How can a helical binder cover exposed aromatic rings while also satisfying the backbone of a strand and the charged loops around it? That is the problem posed by this site on an immunoglobulin-like domain-containing protein from Lactobacillales, faced here by an 81-residue minibinder. All structures and outcomes are computed, with a model's assessment of the interface standing in for measurement.

Target: MFGKIIIDKILSVNPYIIGKTDWLTGTCKVFSATKIGIEINGIKKDIVPSNELKTGTFKYYVGKTIQLGDQVEIVLYDSNNNELVRQLAVVQGEGGTSG

Starting binder: SEEDDIALEELQRKAKDVLEDDGDITEDEMEQLVEQVLQAKAERLKAKGKQGAKITEEEKKKLLKKVRDFVKEWKKKKKKQ

Modelled complex:
Amino acid sequence: MFGKIIIDKILSVNPYIIGKTDWLTGTCKVFSATKIGIEINGIKKDIVPSNELKTGTFKYYVGKTIQLGDQVEIVLYDSNNNELVRQLAVVQGEGGTSG
Amino acid sequence: SEEDDIALEELQRKAKDVLEDDGDITEDEMEQLVEQVLQAKAERLKAKGKQGAKITEEEKKKLLKKVRDFVKEWKKKKKKQ
């Protein structure tokens, strides 16, 4: 069996569809990460500990605060609040198909 | 205090939104909501010039118990409908 190349992301963010969910979600393979936060248009929001990060997934409650056109980034931190990695979230409106 | 009342109200509102949307809420989700409202409280205190309020384990446990009780009561009401 040829070795698998780990293709890219140690942090992957599922597309966020406005009006369909209260949570930003995704996967992460960053074993030193113990905290998660977001930045909306460059403005840091609450950075919080998350035990879920050890399981390889994350979620972050955003409720109804994200608007179409916002630049949203998920940011993972270690226990000393050092930034480890960030990833831009794809923000979508309802559907994308005509009809 | 006022900041404590705001944090609790925010916590219950967020938990209610999750319960209504998903039908349930997990322990990890409750814990994140608690952490978010406590961090927001700390930021409001900081913006008012109060010294850096630290989130304590006691405060976290208190709010976590309150959201668990809120979820339990919500589920009781749902069962009786």

The target offers W23, K59, Y60 and Y61 on strands, and D22, D46, I47, V48, P49 and K64 in loops. The binder meets them with its first two helices. Below, residues belong to the binder unless marked as the target's, and each mutant is made from, and compared with, the best design so far.

Q: On helix 2, Q36 rests against target Y60 and hydrogen-bonds to the backbone of target Y61. What does Q36L do?

A: It is predicted to weaken binding. Leucine touches target D46, V48 and Y61, and Q39 gains a hydrogen bond to the backbone of target I47. These contacts apparently cannot replace the backbone bond made by the Q36 amide.

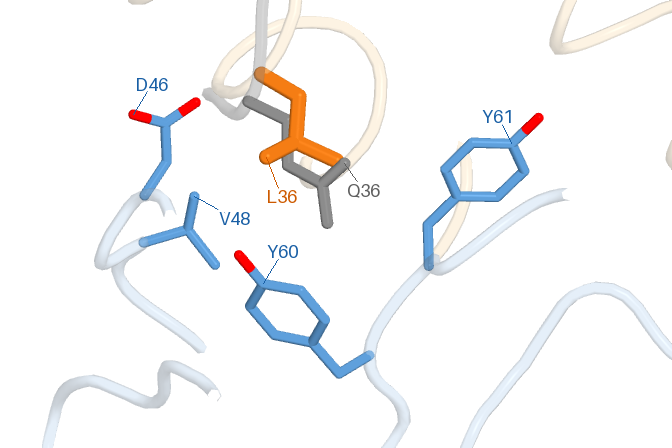
Q36L with target D46, V48, Y60 and Y61, showing the old side chain in gray, the new in orange and target residues in blue. These views use one predicted model apiece and draw its polar contacts as dashes; the text goes by what most predictions agree on, which may be fewer bonds.

Q: On helix 1, E9 has no lasting target contact and D22 only grazes target W23. How does E9R/D22R fare?

A: The pair is computed to be unfavorable. R9 finds no partner and R22 still just grazes target W23, so the contacts do not explain the result.

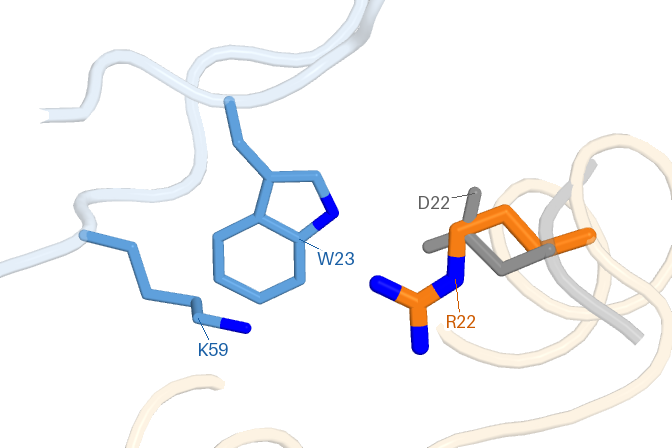
D22R with target W23 and K59.

Q: On helix 2, E35 lies against target V48 and P49, while A40 brushes target D46. What follows from E35V/A40Y?

A: This mutant is predicted to destabilize the complex greatly. Valine keeps target V48 but loses P49, tyrosine adds little contact, and D28 approaches the like-charged target E52. Poorer coverage of the loop may contribute, though neither mutation is tested alone.

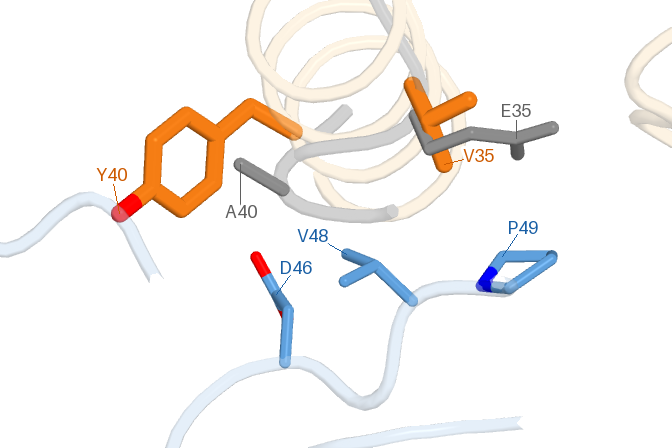
E35V/A40Y with target D46, V48 and P49.

Q: E31 on helix 2 has no regular partner, whereas Q36 contacts target Y60 and the Y61 backbone. What about E31Y/Q36S?

A: It is far inferior by the score, and the binder can no longer be placed reliably. Serine is polar but may be too short to reach the target backbone; the tyrosine could also be responsible.

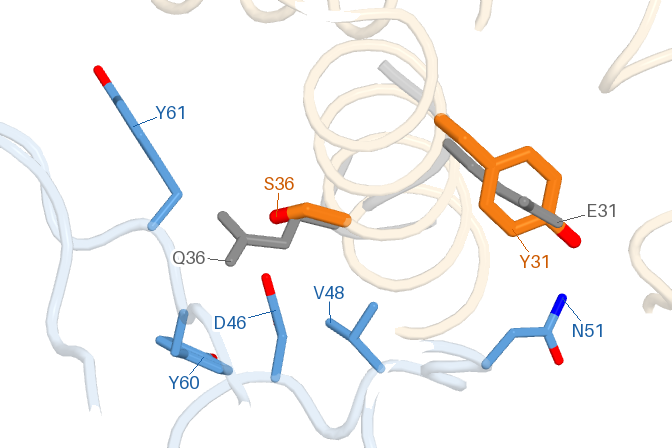
E31Y/Q36S with target D46, V48, N51, Y60 and Y61.

Q: E29 on helix 2 leans on target W23 and K59, forming a salt bridge with the lysine. What is the effect of E29M?

A: Binding is predicted to weaken. Methionine touches both residues but cannot form the salt bridge, which suggests that the charge matters beyond packing. D28 also moves near target E52.

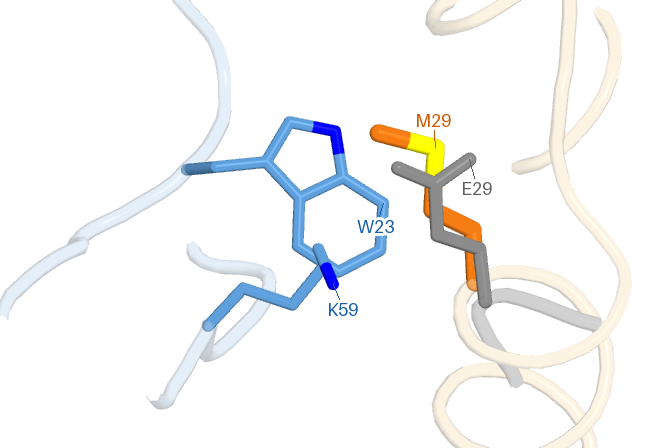
E29M with target W23 and K59.

Q: E31 makes no sustained contact, and A40 sits at the fringe of target D46. How does E31D/A40L compare?

A: It is inferior by the score. D31 remains unengaged, while leucine presses against target D46. Covering a carboxylate with hydrocarbon may cost hydration, and aspartate generally supports a helix less well than glutamate.

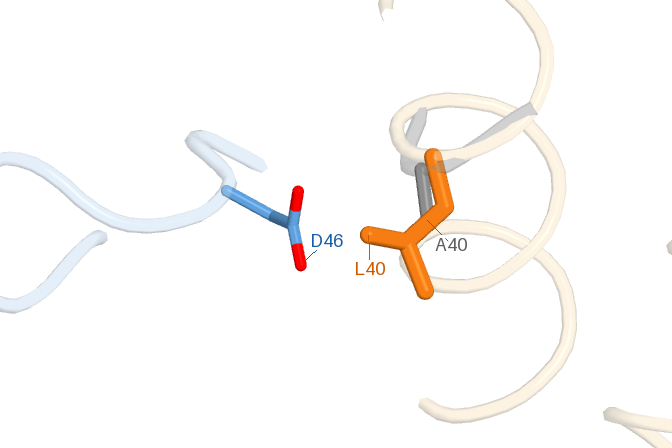
A40L with target D46.

Q: L33 on helix 2 sits against target Y61. What happens with L33R?

A: The mutation is computed to be strongly unfavorable, leaving no dependable bound arrangement. A long, charged side chain probably fits poorly where compact, nonpolar leucine meets the tyrosine.

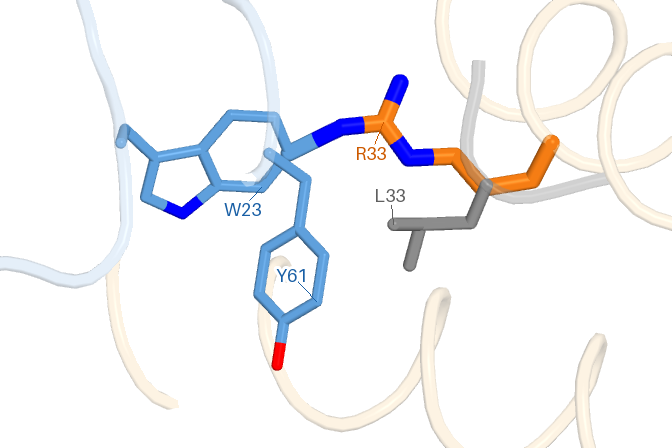
L33R with target W23 and Y61.

Q: On helix 2, D28 has no stable contact, while Q32 touches target V48 and Y60 and hydrogen-bonds to the backbone of target K59 and Y61. What does D28E/Q32E do?

A: It is predicted to destabilize the complex. E28 has no partner, and E32 touches only target W23. Elsewhere, Q39 reaches target V48, and D17 pairs with target K64 while nearing the acidic target D22. Glutamate resembles glutamine in shape but lacks its hydrogen-bond donor, a likely reason the backbone bonds disappear.

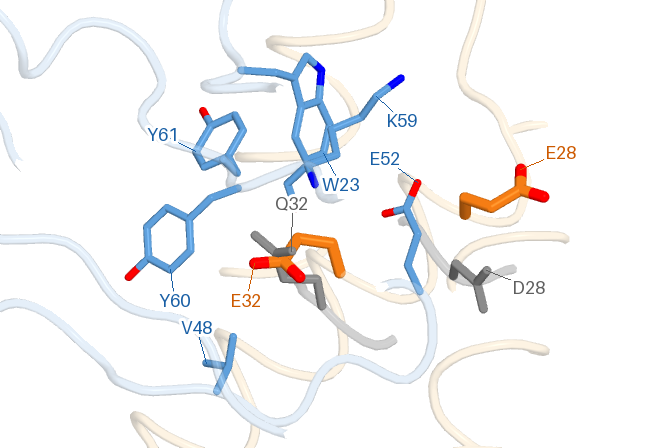
D28E/Q32E with target W23, V48, E52, K59, Y60 and Y61.

Q: E43, farther along helix 2, does not consistently touch the target. What comes of E43R?

A: It is computed to be about neutral, so the starting design stays. Arginine forms a salt bridge with target D46, but the pairing may barely repay the cost of displacing water.

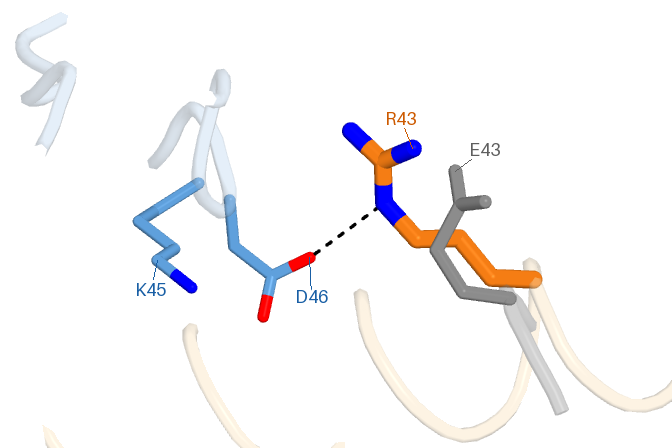
E43R with target K45 and D46.

Q: K14 on helix 1 lies against target Y61, and Q51, in a loop, has no lasting contact. How does K14R/Q51K fare?

A: It is predicted to strengthen binding, and both mutations carry forward. R14 still meets target Y61, while K51 has no partner. Q39 gains target V48, and D28 nears target E52. Arginine's flat guanidinium group may suit the aromatic ring, but the credit cannot be assigned to either mutation.

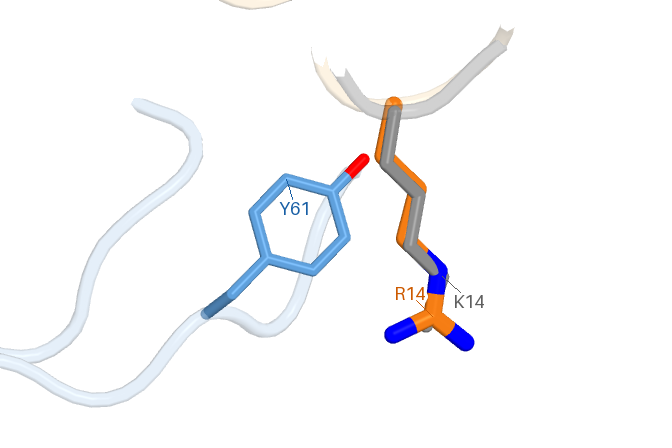
K14R with target Y61.

Q: In the best design so far, R14 touches target Y61, and L33 touches target W23 and Y61. What about R14L/L33Y?

A: The mutant is far inferior by the score, and its placement is uncertain. Tyrosine may crowd the target's rings, or the shorter leucine may lose what arginine supplies.

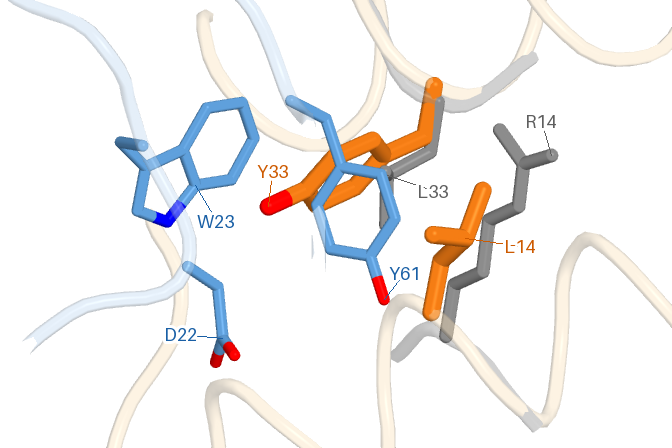
R14L/L33Y laid onto the earlier design's pose, with target D22, W23 and Y61.

Q: L33 meets target W23 and Y61, while Q36 now contacts target V48 and Y60 and bonds to the Y61 backbone. What follows from L33Y/Q36R?

A: It is predicted to destabilize the complex severely, again without a trustworthy binding geometry. Tyrosine at 33 is common to this mutant and the previous one, so its bulk is suspect, but replacing the Q36 amide could be costly too.

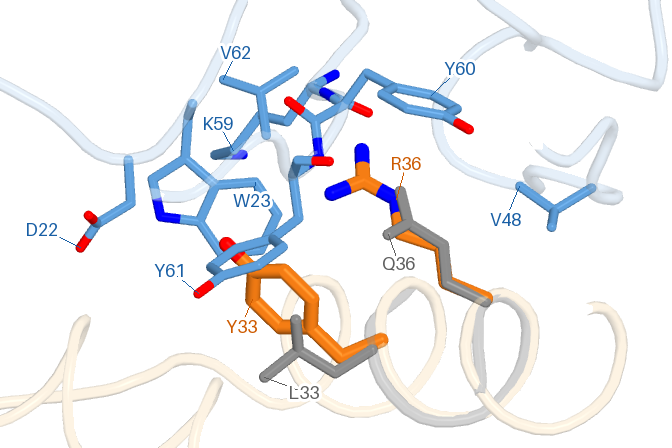
L33Y/Q36R laid onto the earlier design's pose, with target D22, W23, V48, K59, Y60, Y61 and V62.

Q: E35 covers target V48 and P49, and Q39, a helical turn away, touches target D46 and V48. What does E35S/Q39R do?

A: Binding is predicted to weaken greatly. Serine retains only target V48, and arginine touches only target D46, with no salt bridge. Although Q36 adds packing against target Y61, the thinner contact with the loop probably outweighs it.

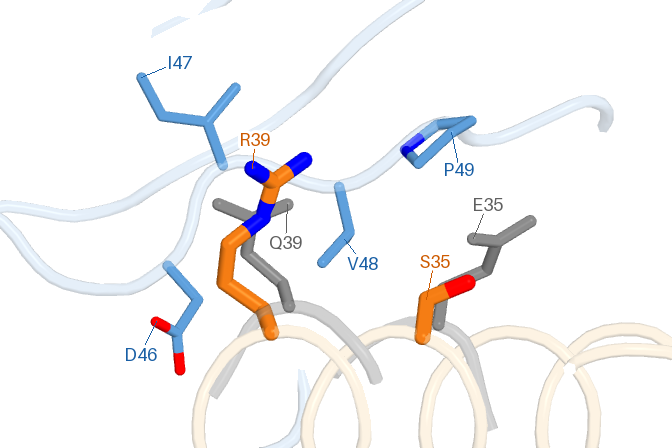
E35S/Q39R with target D46, I47, V48 and P49.

Q: With E35 resting on target V48 and P49, what is the effect of E35D?

A: It is predicted to stabilize the complex and is kept. Aspartate holds both contacts, unlike valine or serine. Q32 leaves target W23 and recovers its starting contacts with target Y60 and the Y61 backbone. D28 moves away from target E52, and Q39 releases target V48. The shorter acid may let helix 2 settle better along the strand.

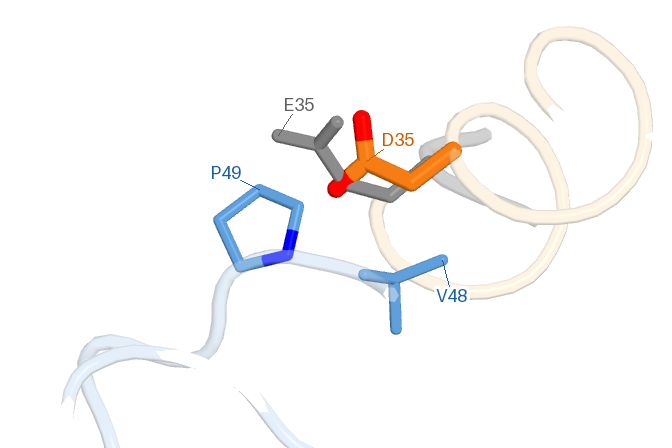
E35D with target V48 and P49.

Q: E29 touches target W23 and forms a salt bridge with target K59, while Q39 lies against target D46. How does E29Q/Q39G compare?

A: It is computed to be strongly unfavorable. Q29 keeps the packing without the salt bridge, and glycine scarcely reaches target D46. Q32 trades target Y60 and the Y61 backbone bond for packing against target W23 and K59. D35 loses target P49, while D17 gains a hydrogen bond to target Y61. Lost charge pairing and a more flexible helix could both contribute.

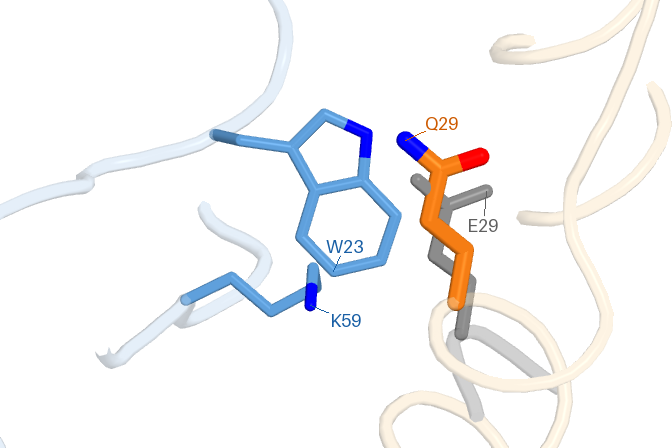
E29Q with target W23 and K59.

Q: E43 still has no regular partner on the target. What happens with E43K?

A: The mutant is roughly equivalent by the score and is not kept. Lysine forms a salt bridge with target D46, and Q32 gains target V48. As with arginine, the new ion pair seems to bring little net benefit.

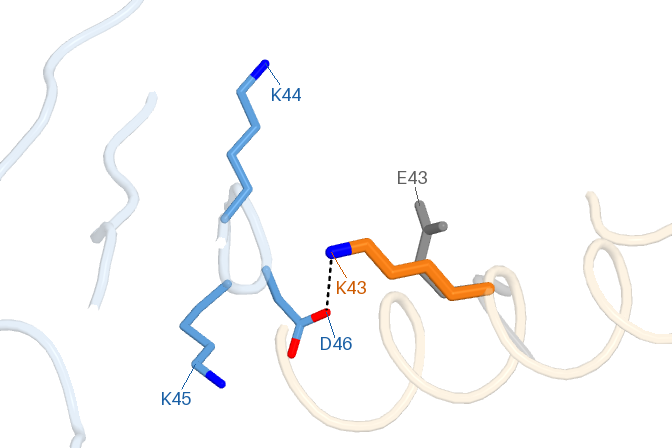
E43K with target K44, K45 and D46.

The best design overall is K14R/E35D/Q51K. It is far superior to the start by the score, and its interface is modelled with confidence.

Final binder: SEEDDIALEELQRRAKDVLEDDGDITEDEMEQLVDQVLQAKAERLKAKGKKGAKITEEEKKKLLKKVRDFVKEWKKKKKKQ

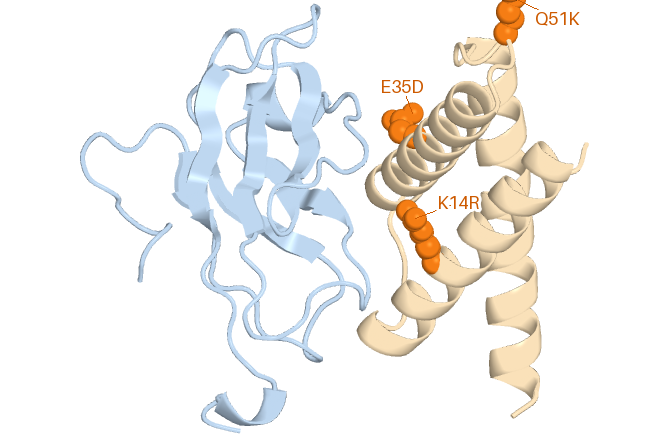
The final complex, with the target in pale blue, the binder in pale orange and side chains that differ from the start as orange spheres.

The predictions favor a binder that covers the target's aromatic rings and hydrogen-bonds to its strand. R14, V18 and L33 gather around target Y61, with V18 also meeting target W23. Glutamines at 32 and 36 lie against target Y60 and supply amides to the neighboring backbone. An acid at 29 pairs with target K59, and D21 pairs with target K64, although positions 18 and 21 are untested. Along the target loop, the preferred arrangement has aspartate at 35 against target V48 and P49, with Q39 and the backbone of A40 meeting target D46.

The predictions argue against replacing either strand-binding glutamine, removing the charge at 29, or putting arginine at 33. Paired mutations also cast doubt on tyrosine at 33, bulky residues at 40, and changes at 35 or 39 that reduce loop contact. An added salt bridge from position 43 brings no clear predicted gain, so preserving the central packing and backbone hydrogen bonds takes priority.